Q: A binder has to make up for the water it strips from a protein surface, matching greasy patches and leaving polar groups with partners. How does a nanobody manage that on this nucleoid-associated protein from Micromonosporaceae?

The target: MSEPQQPTVEDLVAAGKAFEQQMRTAQAQLGNALVTGRSADGTVVVLASGLGQVKAVQVNPVVFDNRDAAALQDAIMQSIRAAGANAAALAREKMGPIEINLH

The starting nanobody: QVQLQESGGGSVQAGGSLTLSCAASGYTSGILAMGWFRQAPGKENEGVAAIITSDGSTTYADSVKGRFTISRDNAKDTVYLRMNSLKPEDTAIYYCASSNFDGRNFVGYEYWGQGTQVTVSS

Co-folded model of the target and the binder:
């Protein structure tokens, strides 16, 4: 490999500014993006931002026919985990490898 | 499956107002959120405002807070963007978009309109 050219201080400052702008643009895009997470049976859907903020939960009324709280609890957890995984995948596409945690 | 149609674009002088409309048709019961995005010449697509159908909560870009208002007509599956105190930098093609219940789309908003031009002259 050839020896790299030595950058000036001005070159390093410009690269840092470009990186910061890229990060701010990606974060704004993720904050306005929406992902979903669905339970395996499709009865619960969570809507979250690309930054992992939960925005809405929708439950299919059919879940109440069985009066099974444990099944509903499982569906809620599945949907939250799926939304978090989907937000992380979107962030990875926009910003590279990033861990996104829903709480 | 969902079609989005924007209207209300046009030309105004700085300081003026416009209201954009976005009518949704097709499988509208699956819409979880609707939003407005814009793309100015030489710039990336920017989120402007969004509204969540379940609770009506809204989100705005910092550049438009206090000037733009997003609202939804519960009876018609129509979303509005009222734009006040318009500036030349608001000049862009404005797109309506929706995020829907029936998909596992990682990219966010699944359906997009064709866009409507807003031009603000100084």

A: Single and paired replacements offer clues. Every structure and outcome here is a computed prediction, not a laboratory measurement. Numbering runs sequentially along each chain, without an antibody scheme.

Q: In the binder's CDR3 loop, Phe101 rests against target Val45 and Gln58, and its backbone hydrogen-bonds to Arg38. I claim Phe101→Glu improves on the start. Agree or disagree?

A: Disagree; it is predicted to bind worse. No reliable pose emerges, but a carboxylate is probably a poor substitute for a ring covering nonpolar surface.

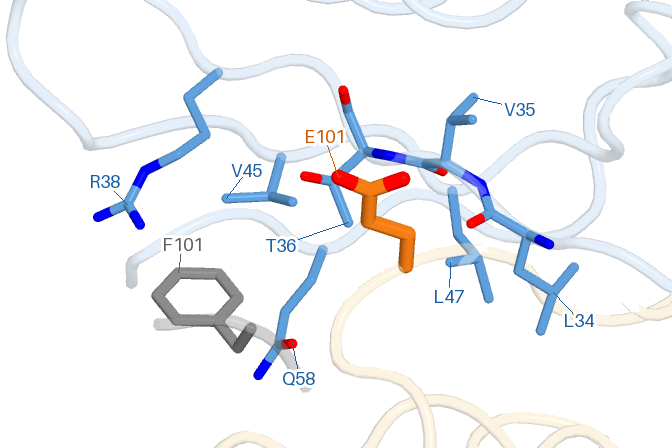
Phe101→Glu is overlaid on the earlier pose near target Arg38, Val45 and Gln58, with the old side chain gray, the new orange and target residues blue. Only one of the repeated predictions is pictured each time, with dashes for its possible hydrogen bonds; the discussion ignores those that don't recur across predictions.

Q: Leu32, in CDR1, grazes target Thr36, Val45, Leu47 and Gln58. Would I regret ordering Leu32→Glu?

A: Probably; predicted binding gets worse. The candidate's placement is uncertain, though bringing a charge beside those hydrophobic residues plausibly costs too much hydration.

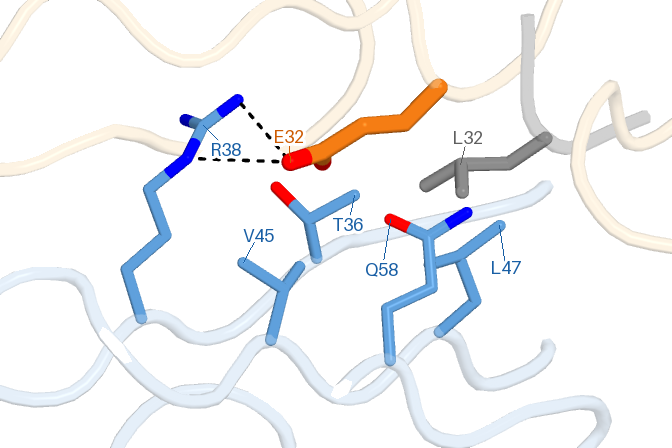
Leu32→Glu is shown with target Thr36, Val45, Leu47 and Gln58.

Q: Gly103, in CDR3, just brushes target Arg38. Say whether Gly103→Pro hurts or helps.

A: It hurts, by prediction, and leaves no dependable pose. Proline's ring may forbid a backbone shape the loop needs.

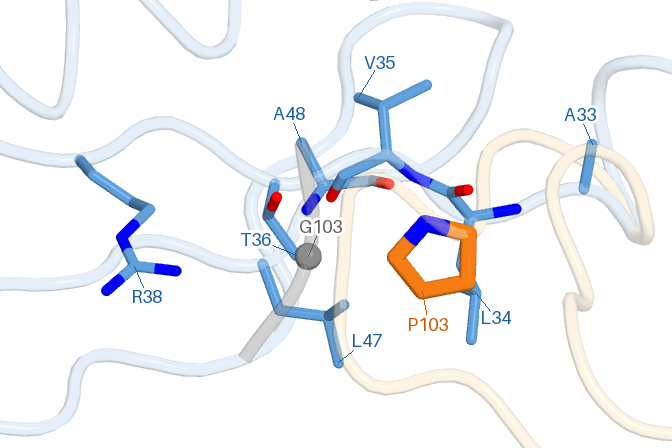
Gly103→Pro is overlaid on the earlier pose near target Thr36, Arg38 and Leu47.

Q: Suppose that same glycine is replaced instead by Gly103→Trp. Is this a poorer binder?

A: Yes, it is expected to be poorer. Again the contacts are unresolved; the large indole may simply not fit.

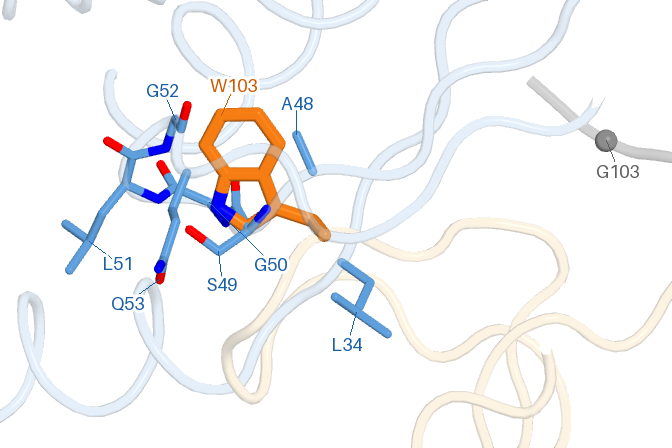
Gly103→Trp is overlaid on the earlier pose near target Leu34, Ser49 and Leu51.

Q: Next door, binder Arg104 hardly reaches target Arg38. Give me a call on Arg104→Gln: keep, cut, or indifferent?

A: Indifferent; predicted binding is flat. Glutamine makes the same marginal contact, suggesting that this charge matters little. The start remains the running best.

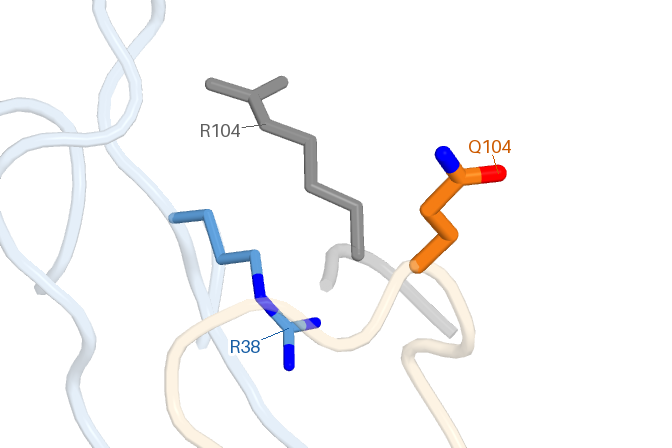
Arg104→Gln is shown near target Arg38, with the old binder overlaid on the new pose.

Q: Val107, in CDR3, lightly touches target Leu34 and Leu90. Would Val107→Arg help or hurt the interaction?

A: Help, according to the prediction, and this becomes the running best. Arginine lies against Leu90 and forms a salt bridge with Glu93 on the target's helix. Its long hydrocarbon stem and charged tip seem to suit those two neighbours.

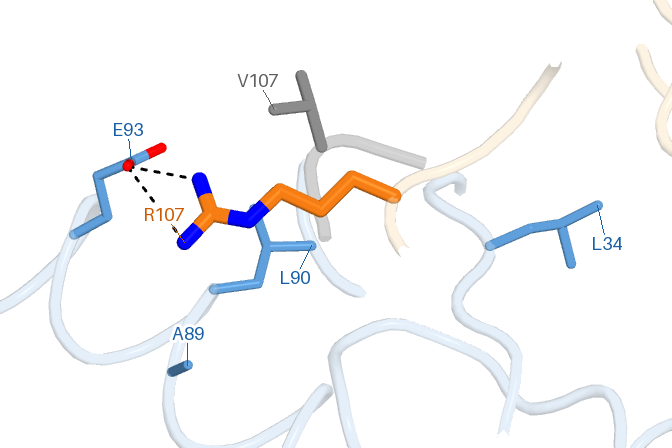
Val107→Arg is shown with target Leu34, Ala89, Leu90 and Glu93.

Q: Take that arginine, with its contacts to target Leu90 and Glu93. I claim Arg107→Ile beats the running best. Agree?

A: Disagree; modelled binding is worse, so arginine stays. Isoleucine still meets Leu90 but has no salt bridge, suggesting that hydrophobic contact alone offers less here.

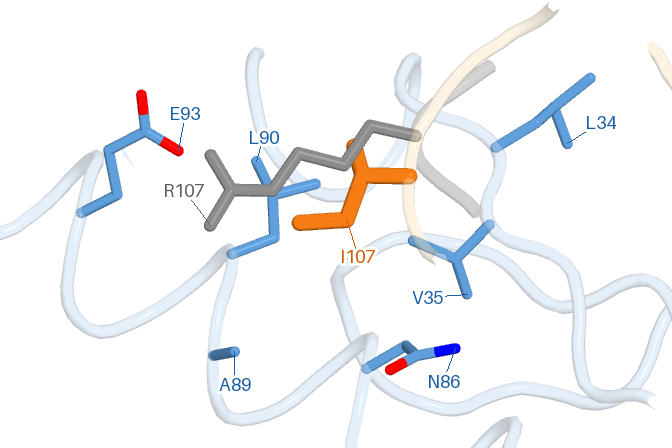
Arg107→Ile is shown with target Asn86, Ala89, Leu90 and Glu93.

Q: Ser99, in CDR3, skims target Thr36 and Leu47. Is Ser99→Ile something I'd regret ordering?

A: No, it improves predicted binding and is carried forward. Isoleucine nestles against target Leu34 and Leu47, probably covering greasy strand surface that small, polar serine cannot. Meanwhile, binder Phe106 trades its backbone hydrogen bond with target Thr36 for one to Asn86.

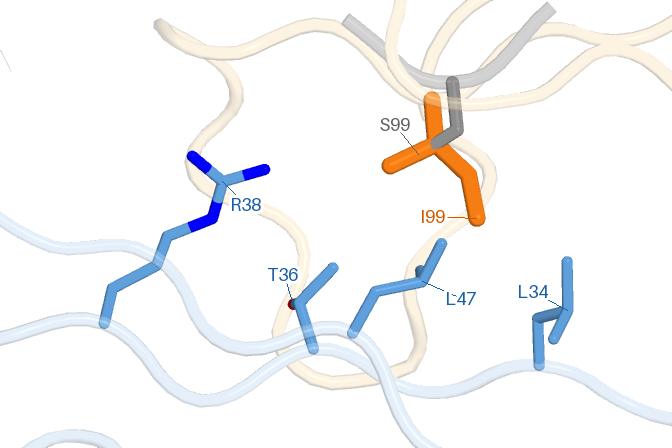
Ser99→Ile is shown with target Leu34, Thr36, Arg38 and Leu47.

Q: Thr53, in CDR2, has no lasting contact with the target. Does Thr53→Ser hurt or help?

A: Neither, in the prediction. Serine makes no consistent contact either, so the missing methyl group apparently matters little. The running best stands.

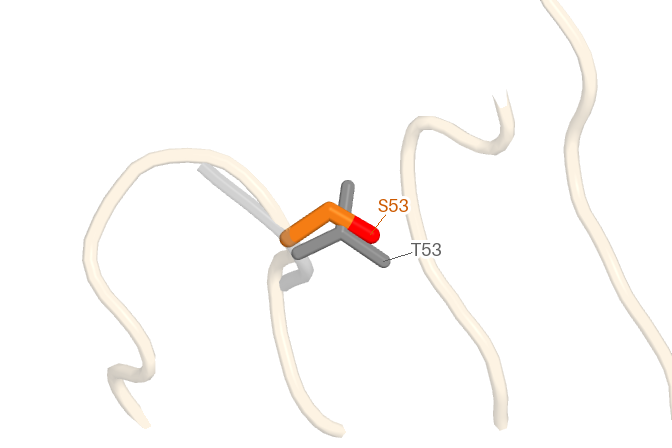
Thr53→Ser is shown with no target residue close enough to draw.

Q: Suppose that noncontacting replacement, Thr53→Ser, comes with Phe106→Gly, where the binder's backbone currently bonds to target Asn86. Is the binder poorer?

A: No, it is predicted to be better, and both replacements join the running best. Gly106 makes a backbone-to-backbone hydrogen bond with target Thr36, while Ser53 stays out of contact. Binder Arg107 gains packing against target Asn86, and binder Tyr109 loses its packing against target Leu34. Since Thr53→Ser alone is neutral, glycine is the likely cause, perhaps letting the loop settle against the strand.

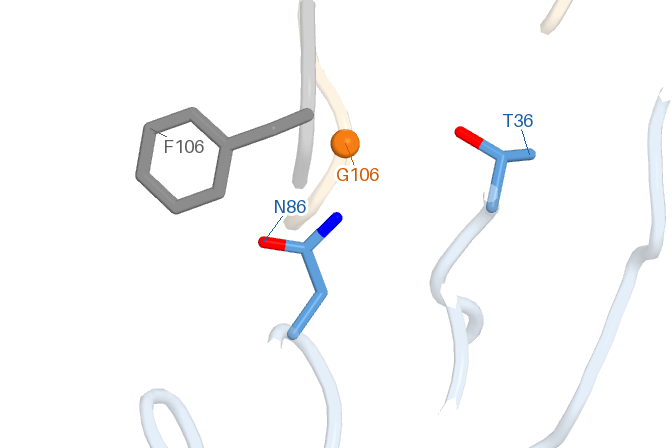
Phe106→Gly is shown with target Thr36 and Asn86.

Q: Binder Asn100 and Gly103 now both hydrogen-bond to target Arg38 through their backbones. Keep, cut, or indifferent on Asn100→Lys with Gly103→Pro?

A: Cut; predicted binding is far worse, with no trustworthy pose. Proline may distort the loop, as its earlier result suggests, and lysine may repel Arg38, but their shares cannot be separated.

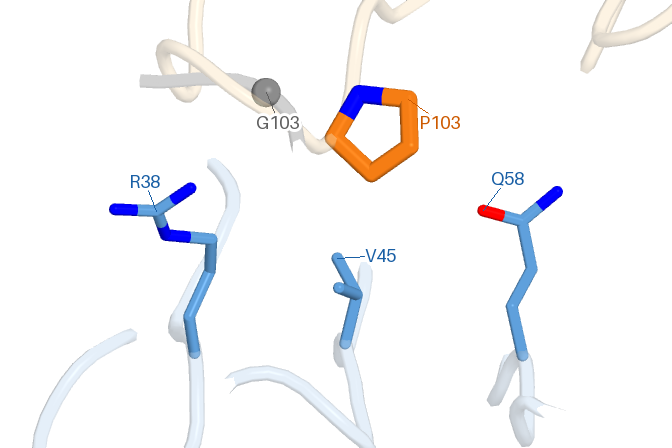
Gly103→Pro is shown with target Arg38, Val45 and Gln58.

Q: In CDR3, Gly106 pairs with the backbone of target Thr36, and Tyr109 grazes target Leu34. Would Gly106→Asn with Tyr109→Ile help or hurt?

A: Hurt, by a large predicted margin. Asn106 keeps the backbone bond, while Ile109 has no stable contact. Those small changes don't explain such a loss, and neither replacement can be singled out.

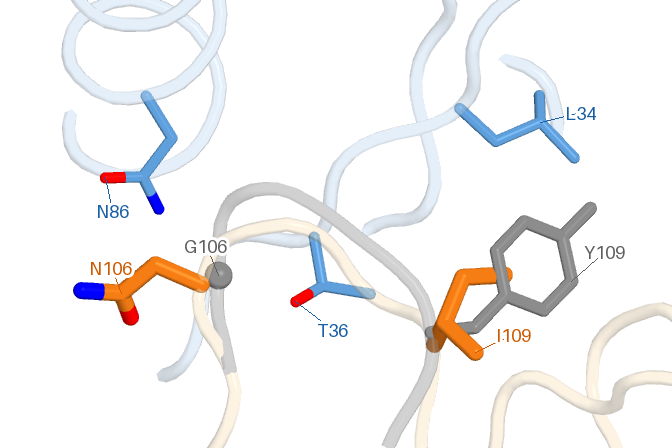
Gly106→Asn and Tyr109→Ile are shown with target Leu34, Thr36 and Asn86.

Q: Ile52, in CDR2, sits against target Leu34 and Leu47, and binder Gly103 bonds to target Arg38. I claim Ile52→Val with Gly103→Asn beats the running best. Agree?

A: Disagree; computed binding is about equal, so neither is kept. Valine retains only Leu47, and asparagine preserves the backbone bond. Binder Thr59 gains contact with target Asn32, while binder Asn100 loses its bond to Arg38. Gains and losses may cancel.

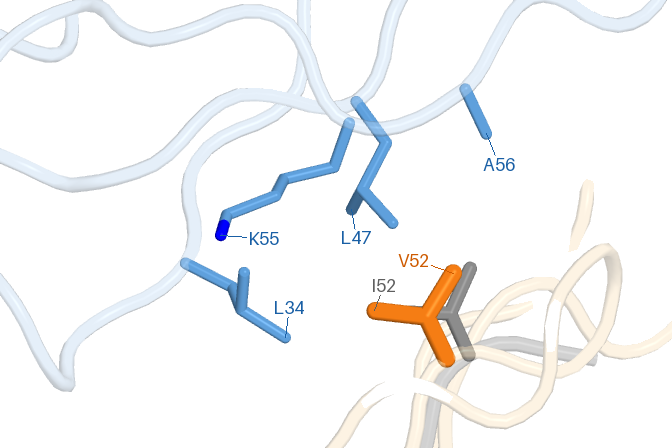
Ile52→Val is shown with target Leu34, Leu47, Lys55 and Ala56.

Q: Binder Leu32 now lies against target Val45 and Gln58. Would I regret ordering Leu32→Lys?

A: Probably; predicted binding gets far worse, and the candidate has no clear placement. With both charges faring badly here, the patch likely prefers a nonpolar partner.

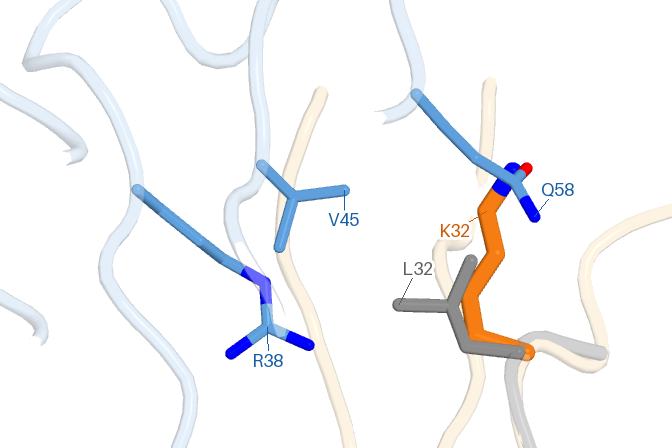
Leu32→Lys is overlaid on the earlier pose near target Arg38, Val45 and Gln58.

Q: Asp102, in CDR3, makes only glancing contact with target Arg38. Say whether Asp102→Pro hurts or helps.

A: It hurts modelled binding. Proline's own contact is just as faint, but binder Phe101 loses its backbone bond to Arg38. Binder Gly106's backbone pairing with target Thr36 gives way to other Thr36 bonds from Gly106 and Arg107, and the latter leaves target Ala89. Proline probably reshapes the loop unfavorably.

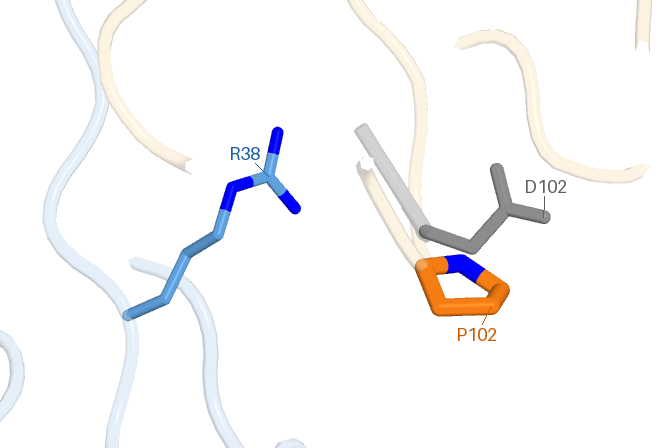
Asp102→Pro is shown with target Arg38.

Q: Thr59, in CDR2, brushes target Asn32. Suppose Thr59→Tyr is present. Does the binder become poorer?

A: Yes, poorer in the prediction. Yet tyrosine packs against target Asn32 and Lys55 and hydrogen-bonds to Lys55, while binder Gly106 gains a backbone bond to target Asn86. These added contacts leave the decline unexplained.

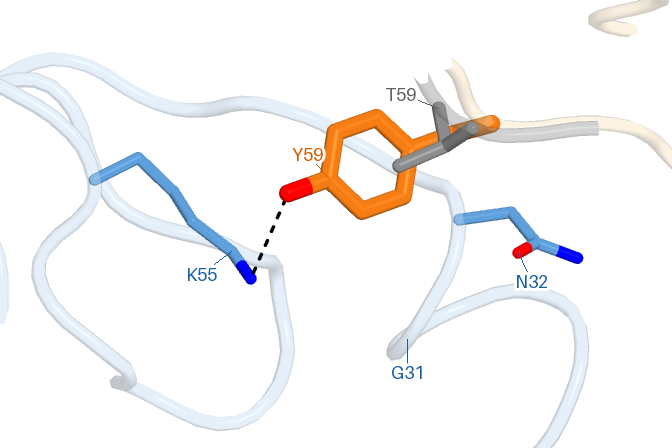
Thr59→Tyr is shown with target Gly31, Asn32 and Lys55.

Q: Binder Gly103 still has its backbone bond to target Arg38. Your call on Gly103→Ser: keep, cut, or indifferent?

A: Indifferent; expected binding is flat, so glycine stays. Serine only grazes Arg38, and binder Asn100 loses its bond there too. Those bonds seem dispensable, and a modest polar side chain apparently fits.

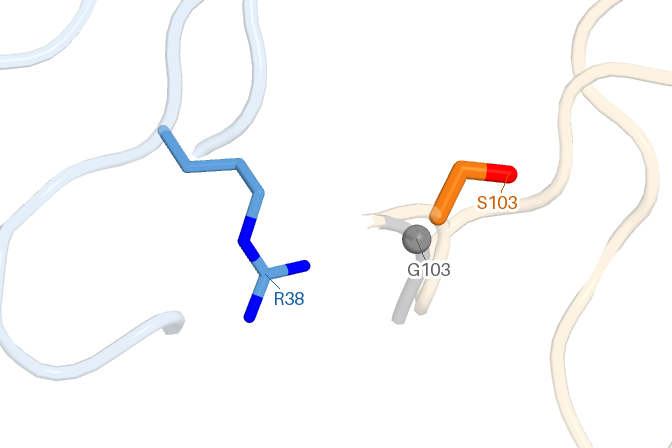
Gly103→Ser is shown with target Arg38.

Q: Which candidate is best overall?

A: The one carrying Thr53→Ser, Ser99→Ile, Phe106→Gly and Val107→Arg. It is predicted to bind far better than the start, with a confidently modelled interface.

Its sequence: QVQLQESGGGSVQAGGSLTLSCAASGYTSGILAMGWFRQAPGKENEGVAAIISSDGSTTYADSVKGRFTISRDNAKDTVYLRMNSLKPEDTAIYYCASINFDGRNGRGYEYWGQGTQVTVSS

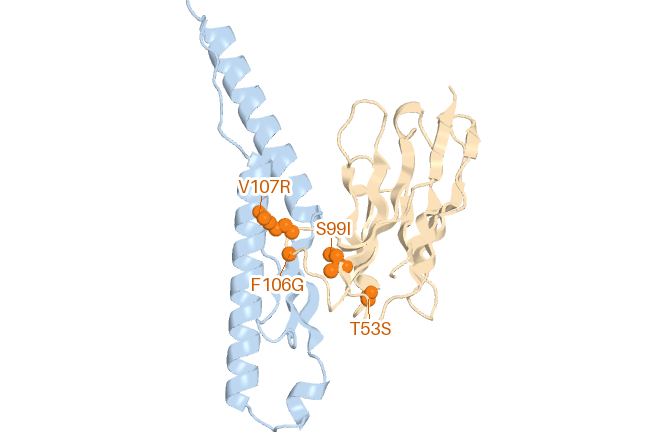
The whole final complex shows the target in pale blue and the binder in pale orange, with side chains that differ from the start as orange spheres.

Q: So what does this target want from a binder?

A: The predictions favor nonpolar cover for its strands. Binder Ile52 and Ile99 cover target Leu34 and Leu47. Binder Leu32 and Phe101 meet target Val45 and Gln58, with the ring also reaching Thr43, Val59 and Asn60.

They also favor a CDR3 that offers its backbone: positions 100, 101 and 103 bond to target Arg38, and glycine at 106 pairs with target Thr36. Framework Tyr60 adds a backbone bond to target Asn32. At binder position 107, arginine is preferred over valine or isoleucine, although in the final model it lies against target Asn86 and Ala89, and the earlier salt bridge is not among its main contacts.

They disfavor either charge at binder position 32, glutamate at 101, proline at 102 or 103, tryptophan at 103, tyrosine at 59, and Asn106 combined with Ile109. Extra contacts alone do not guarantee better predicted binding.